# Tuning a minibinder against a mycothiol-dependent enzyme

The target is a maleylpyruvate isomerase family mycothiol-dependent enzyme from Actinomycetes, or possibly one domain of it: MTTTDVEALYTVERDRFAEDLAGLDDAAWRTPSLCRGWTVRDVCAHLLMPYELGFGSFIVGLAQARFNFDKLADRWARADRRTGAELTRPIAKTSAAGFAVPGAGELAPLAHLAIHSRDVRRPLGLAGRISPEAGRMVHNDLTSGKHSVGEDLLRGLRFQATDADWSRGEGPEVSGDVATLLSALNRRRAAAEDVAGAGADEFRSRLD

The starting design is an 80-residue helical minibinder: MRRRREEIEEEIEEVAEELKPRFEKLAKEFPNLLQAWLSPDKDELNKELQKELSKLDPEERELIKRLESLRKRAREAERE

A model of the two together, with the target as the first chain:
């Protein structure tokens, strides 16, 4: 039962992330994130977008951004006037069921949280590990099928988690903990600096 | 003035509902939609989305033009 399992896993990861956010000072909120051009605060505003942006407003915003999702997401994050402290409570109240992105699949809320929470945690030096089961499920979803990060990144390399029973592919090894691999496979160059193994240099070169 | 803006925003939602079936169909047919949410600087995925939306029929294009006009009016109402 993936829906029930996803909600339980989402809640664990959400609560851990909200606890990290509750400890941040103003300087931390202004720190650049792994998303180019966004601060930690901006990423947290973006995390609320699929929960708070109504469908009609989403369509209008997308049209005004000339159907460029990056531009829409940037406008949303920058238009939000809430401080980081004010964003923490709404984030702590999200649920996987509330994630309103058509066609994104049942794992999308967990993937969205897991990836963007790392965009916050890594620059701040926070460990922020992802539970092994959540990591396995998200990695499987994002390395195969409809939501795959693509063979241009995956082919000919063996990705191996060090803190979960997950691996994918054959070839020179690219290893790291589940959270690091997830961030690196989703093209965060900073996270790719943290992976190890005989395949690590080749993997990093694919992000160029 | 806020009441007028709210009435325009409600109209925006109503017109957007006519586009909803197209976007739901797009979401089912566009395999990398999730990647746009996860990695907002993925230019190729955004280019694919823009290509699908450029195939809108004339009625859908008129709805988008109407939405853009309504949004401009809402911004003007904010300044009043």

The site spans the target's helical stretches around H46 to A63 and A108 to H116, along with nearby loops. Every structure and outcome here comes from computational prediction at the interface, with nothing measured. Substitutions are always in the binder, whose starting sequence cannot be placed reliably on the target.

## Binder helix 2 and its neighbours

With W37F and L38I, predicted binding holds steady. The mutant does settle on the target, with F37 against target P50, F69, V101 and H112, and I38 against target H112 and I115. These greasy contacts bring no clear gain, so the starting design remains the best design so far.

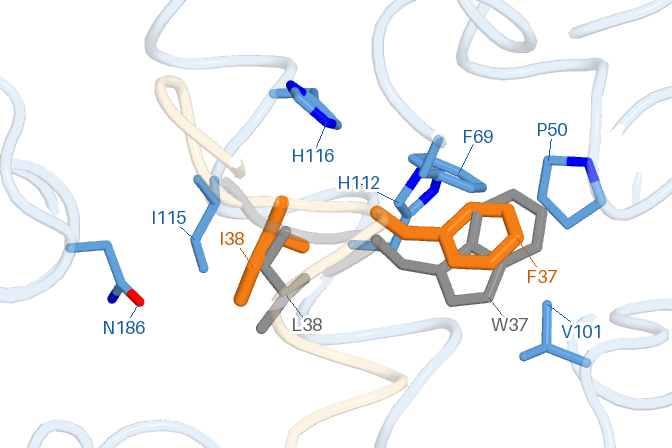
W37F and L38I near target P50, F69, H112 and I115, with old side chains gray, new ones orange and target residues blue. Throughout, dashed lines are the polar contacts of just the one model drawn; the description keeps to bonds found in a majority of the models.

With A36I and N46R in place, the binder is predicted to match the starting design. I36 rests on target F69 and R46 forms a salt bridge with target D70. Both pairings are chemically sensible, but neither substitution is kept.

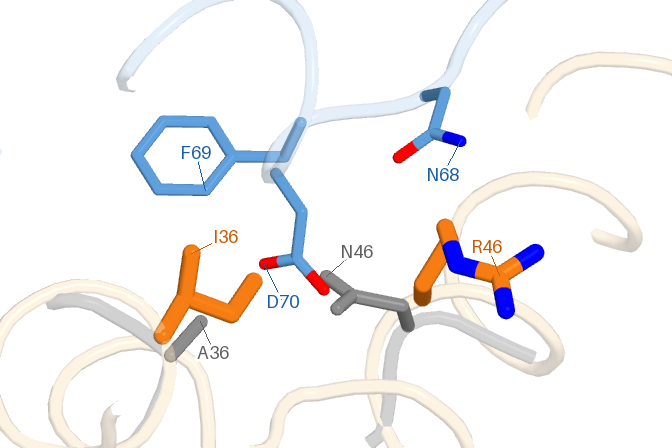
N46R and A36I beside target N68, F69 and D70.

Judged against the starting design, L34I with R71L weakens predicted binding. Neither sequence has a trustworthy pose, so contacts cannot explain the drop.

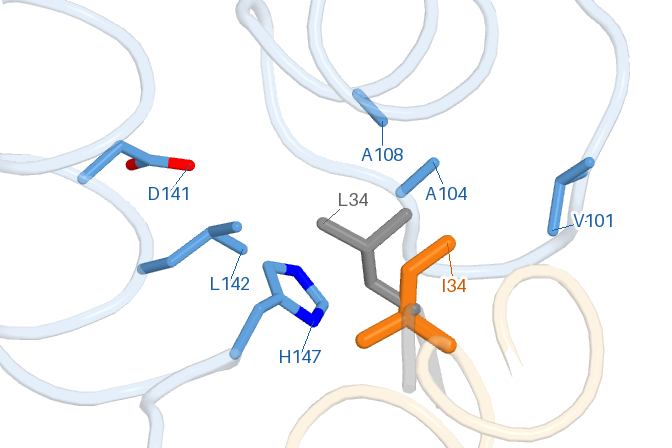
L34I with target V101, A104, A108 and H147.

The next mutant carries E13S and L53Y, and the predicted verdict is neutral. Y53 lies against target R66 and F67 and hydrogen-bonds to the arginine, while S13 finds no consistent partner. The pair is set aside.

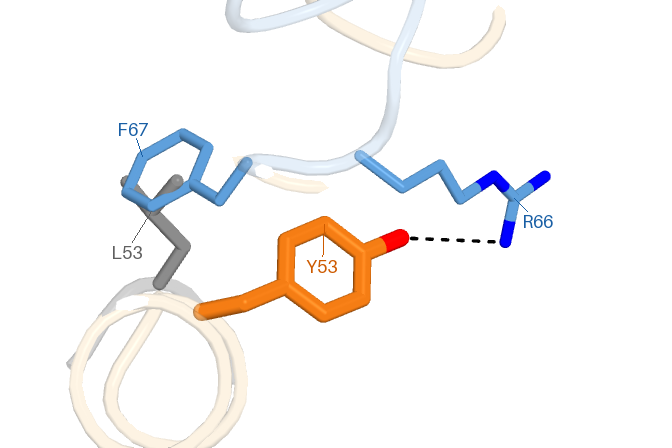
L53Y beside target R66 and F67, with the old binder laid onto the new pose.

With P31I and N46Y, modelled binding weakens. The binder's position stays uncertain, leaving no structural explanation.

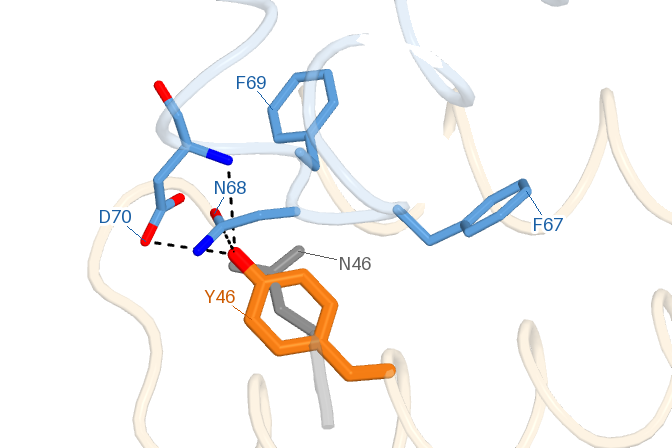
N46Y with target F67, N68, F69 and D70.

With A36L and E68V in place, the binder is predicted to outbind the starting design by a wide margin. It now has a defined pose, with L36 against target F69 and V68 just brushing target V60, A63 and Q64. Leucine offers the ring more nonpolar surface than alanine, and valine removes a charge beside a greasy patch. Either could matter, though the earlier I36 also reached target F69 without a gain. This mutant becomes the best design so far.

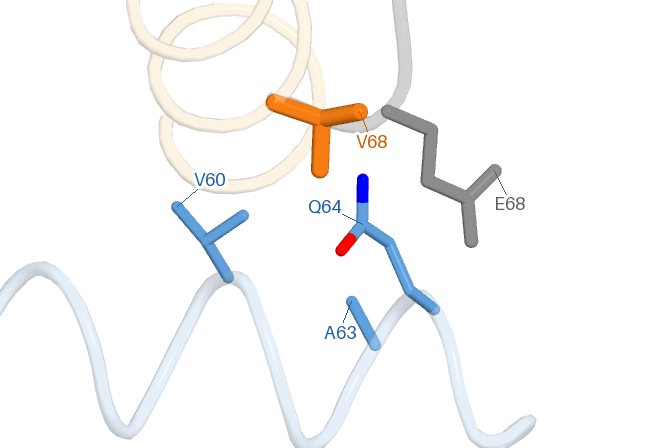
E68V near target V60, A63 and Q64.

## Around target F55 and I59

Judged against the best design so far, F23A with L34I sharply reduces predicted binding. Binder F23 had covered target F55 and I59, and L34 had met target A104, A108 and H147. The mutant no longer docks convincingly. Removing the ring and moving the branch point at 34 closer to the backbone are both plausible causes.

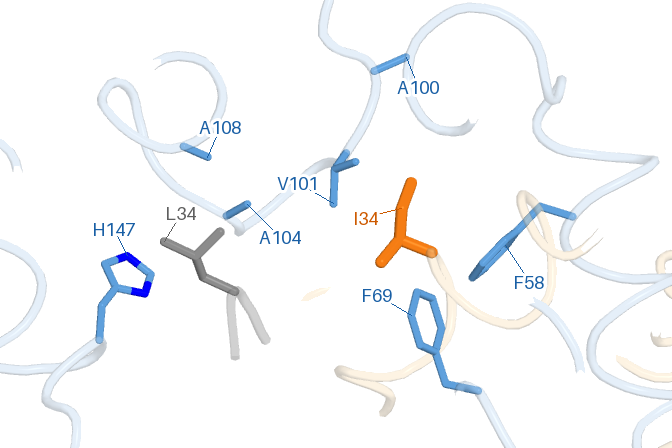
L34I near target A104, A108 and H147, with the mutant laid onto the earlier design's pose.

For F23Y with L67F, the predicted verdict is strongly destabilizing for binding. Binder F23 and L67 both leaned on target I59, and the pose again becomes unreliable. A snug nonpolar patch may have no room for an added hydroxyl or a second ring.

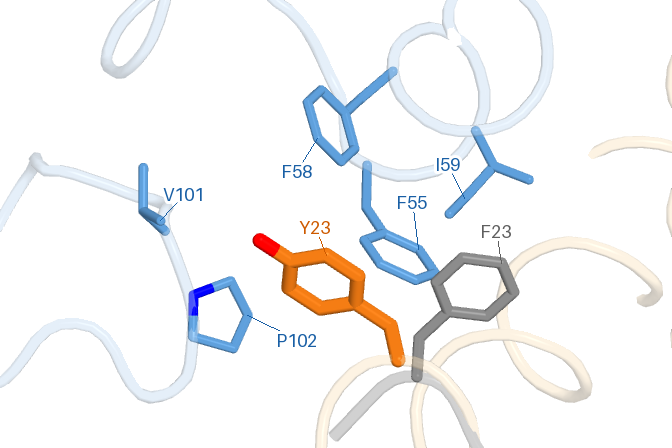
F23Y with target F55, F58, I59, V101 and P102.

With A16L and F30Y, predicted binding weakens. L16 touches target F55 as alanine did, and residue 30 still only grazes target K146. Elsewhere, binder E24 and A27 gain contact with target P102, but binder N32 loses target H147 and S148, and binder R71 leaves target V60. The extra bulk at 16 may shift how the binder sits.

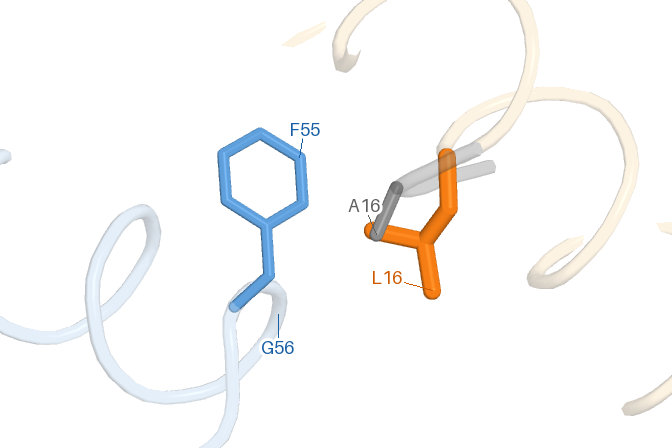
A16L beside target F55 and G56.

With L38K and V68A in place, the binder appears to match the best design so far in predicted binding. Binder L38 lay against target H112, I115 and L142. K38 meets target A111 and I115 and keeps the backbone hydrogen bond to target R188, so its carbon chain may partly stand in for leucine. A68 barely reaches target V60, suggesting that valine's light contacts matter little. Neither substitution is kept.

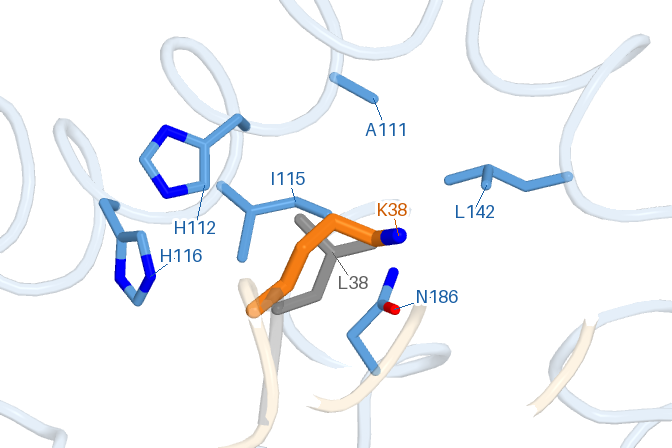
L38K among target A111, H112, I115 and L142.

Judged against the best design so far, K20M with L67A greatly diminishes predicted binding. M20 rests on target F55 as lysine did. A67, however, gives up leucine's hold on target I59 and only skims target V60, and binder K28 loses a backbone hydrogen bond to target K146. The lost packing at 67 is the likelier cause, though it is not tested alone.

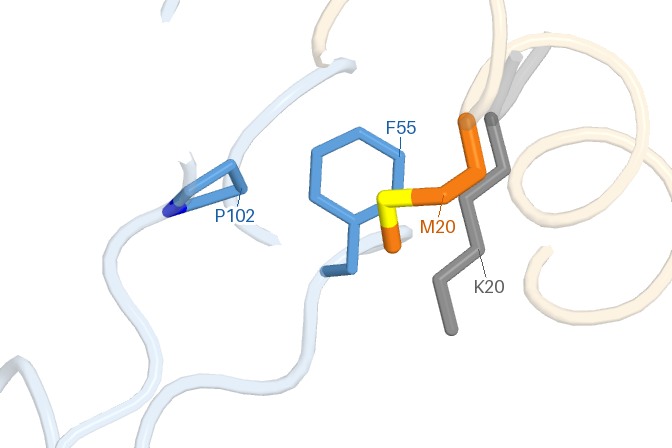
K20M with target F55 and P102.

## Target L62 and the F99 to A108 stretch

The mutant with E24I and L49F comes out as stabilizing for modelled binding. Glutamate at 24 hardly reached target P102, whereas isoleucine settles against target P102 and G103, a surface better suited to a nonpolar side chain. F49 keeps leucine's contact with target L62. Binder K42 and Q50 gain hydrogen bonds to target D70 and F67, while binder K28 and N32 lose theirs to target K146 and S148. This is the new best design so far.

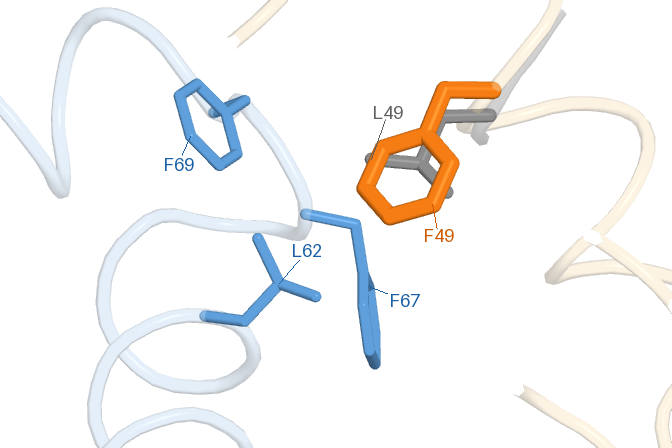
L49F with target L62, F67 and F69.

With L34G and F49I, predicted binding falls steeply. Residue 34 lets go of target A108, residue 49 loses target L62, and binder Q50 no longer bonds to the backbone of target F67. Both smaller residues probably leave gaps, and glycine may also loosen the helix.

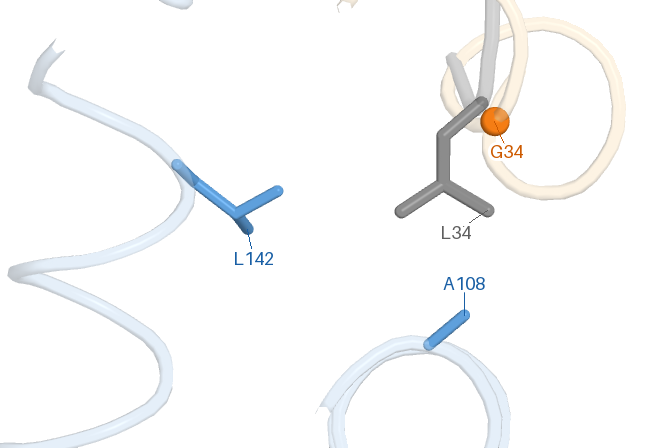
L34G near target A108 and L142.

With A16M and V68I in place, the binder is predicted to fall far short of the best design so far. Both larger side chains touch more: M16 adds target G56 to F55, and I68 presses on target V60. Yet the hydrogen bonds from binder K42 and Q50 disappear, and binder R71 leaves target V60. Added bulk here may lever the binder away from other contacts.

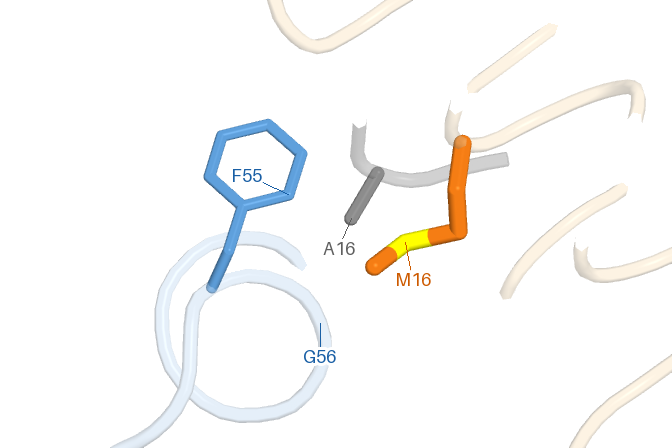
A16M beside target F55 and G56.

Judged against the best design so far, F30H with L34Y improves predicted binding. Residue 30 has no lasting target contact before or after. Binder L34 touched only target A108, while Y34 also reaches target F99 and hydrogen-bonds to the A108 backbone. A ring tipped with a hydroxyl can do both jobs, which points to tyrosine, although an indirect effect of H30 remains possible. Both substitutions are carried forward.

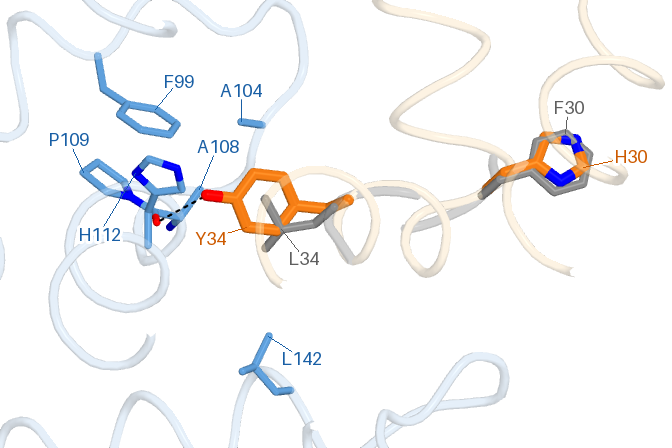
L34Y and F30H, with target F99, A108, P109 and H112.

## The rim and the flanking helices

For Q35E with K42D, the predicted verdict is neutral. E35 trades glutamine's contact with target V149 for hydrogen bonds to target H147 and S148, while binder P31 loses target H147. D42 keeps the backbone bond to target D70 and removes a positive charge near target R187. These changes look attractive, but the cost of stripping water from acidic groups may offset them. The pair is not kept.

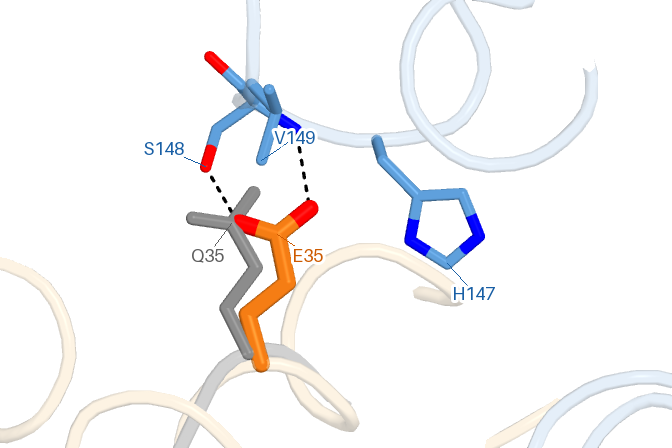
Q35E beside target H147, S148 and V149.

With K20E and R71H, modelled binding drops sharply and the binder adopts a different pose. Binder K20 had lain against target F55 and P102, and R71 had hydrogen-bonded to target S57 while resting on V60. Now E20 sits by target A63 and F67, and H71 by target R66 and N68. The original long, basic side chains may help set the orientation.

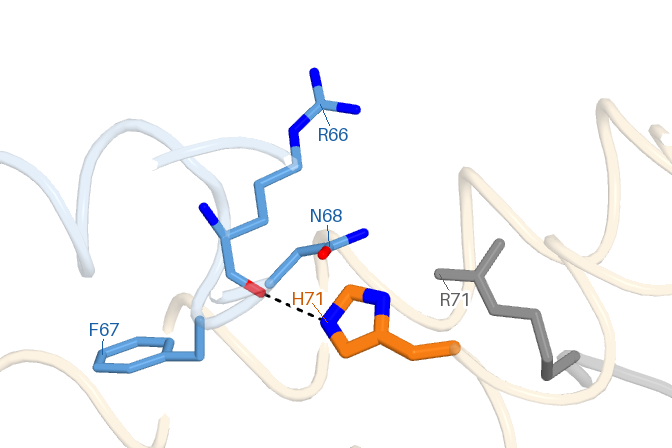
R71H near target R66, F67 and N68, with the old binder laid onto the new pose.

With A16E and Y34M in place, the binder is predicted to perform far below the best design so far. M34 loses tyrosine's packing and hydrogen bond, and only grazes target A104. E16 puts a charge against target F55 and G56, and binder I64 loses target F67. Either substitution could be costly.

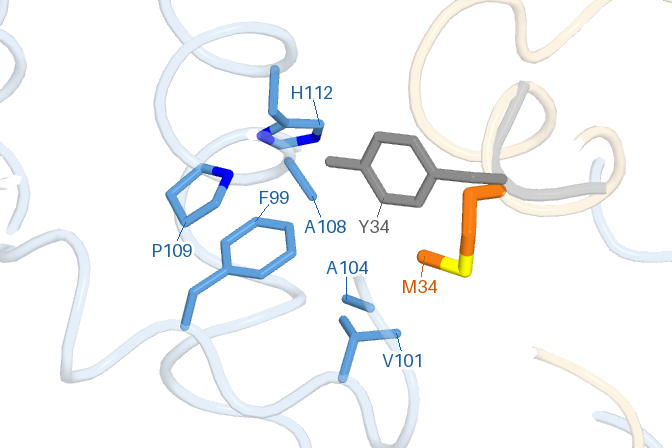
Y34M with target F99, A104, A108 and H112.

## The interface as a whole

The best design overall carries E24I, F30H, L34Y, A36L, L49F and E68V. It has a confidently modelled interface and is predicted to bind far better than the start: MRRRREEIEEEIEEVAEELKPRFIKLAKEHPNLYQLWLSPDKDELNKEFQKELSKLDPEERELIKRLVSLRKRAREAERE

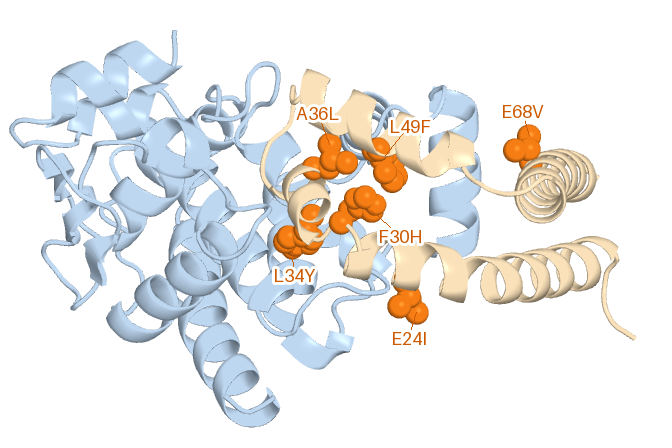
The final complex, with the target pale blue, the binder pale orange and side chains that differ from the start as orange spheres.

Because the substitutions come in pairs, single-position preferences are inferences. The predictions favor a largely nonpolar centre on binder helix 2. L36 and W37 meet target F69, the backbone of W37 bonds to target H46 and H116, and L38 covers target H112 and I115, though lysine seems tolerated there. Position 34 does best with tyrosine reaching target F99 and A108, while mutants with isoleucine, glycine or methionine there fare worse.

Around that centre, the models favor well-fitted hydrophobic side chains: F23 and L67 on target I59, I24 on target P102 and G103, and F49 on target L62 and F69. They also favor keeping binder K20 and R71, a small residue at 16 facing target F55, and valine or alanine at 68.

The predictions argue against enlarging 16, shrinking 34 or 49, and resizing 23 or 67. Extra salt bridges and hydrogen bonds at the rim bring no predicted gain in these mutants, so close nonpolar fit looks like the first priority for this target.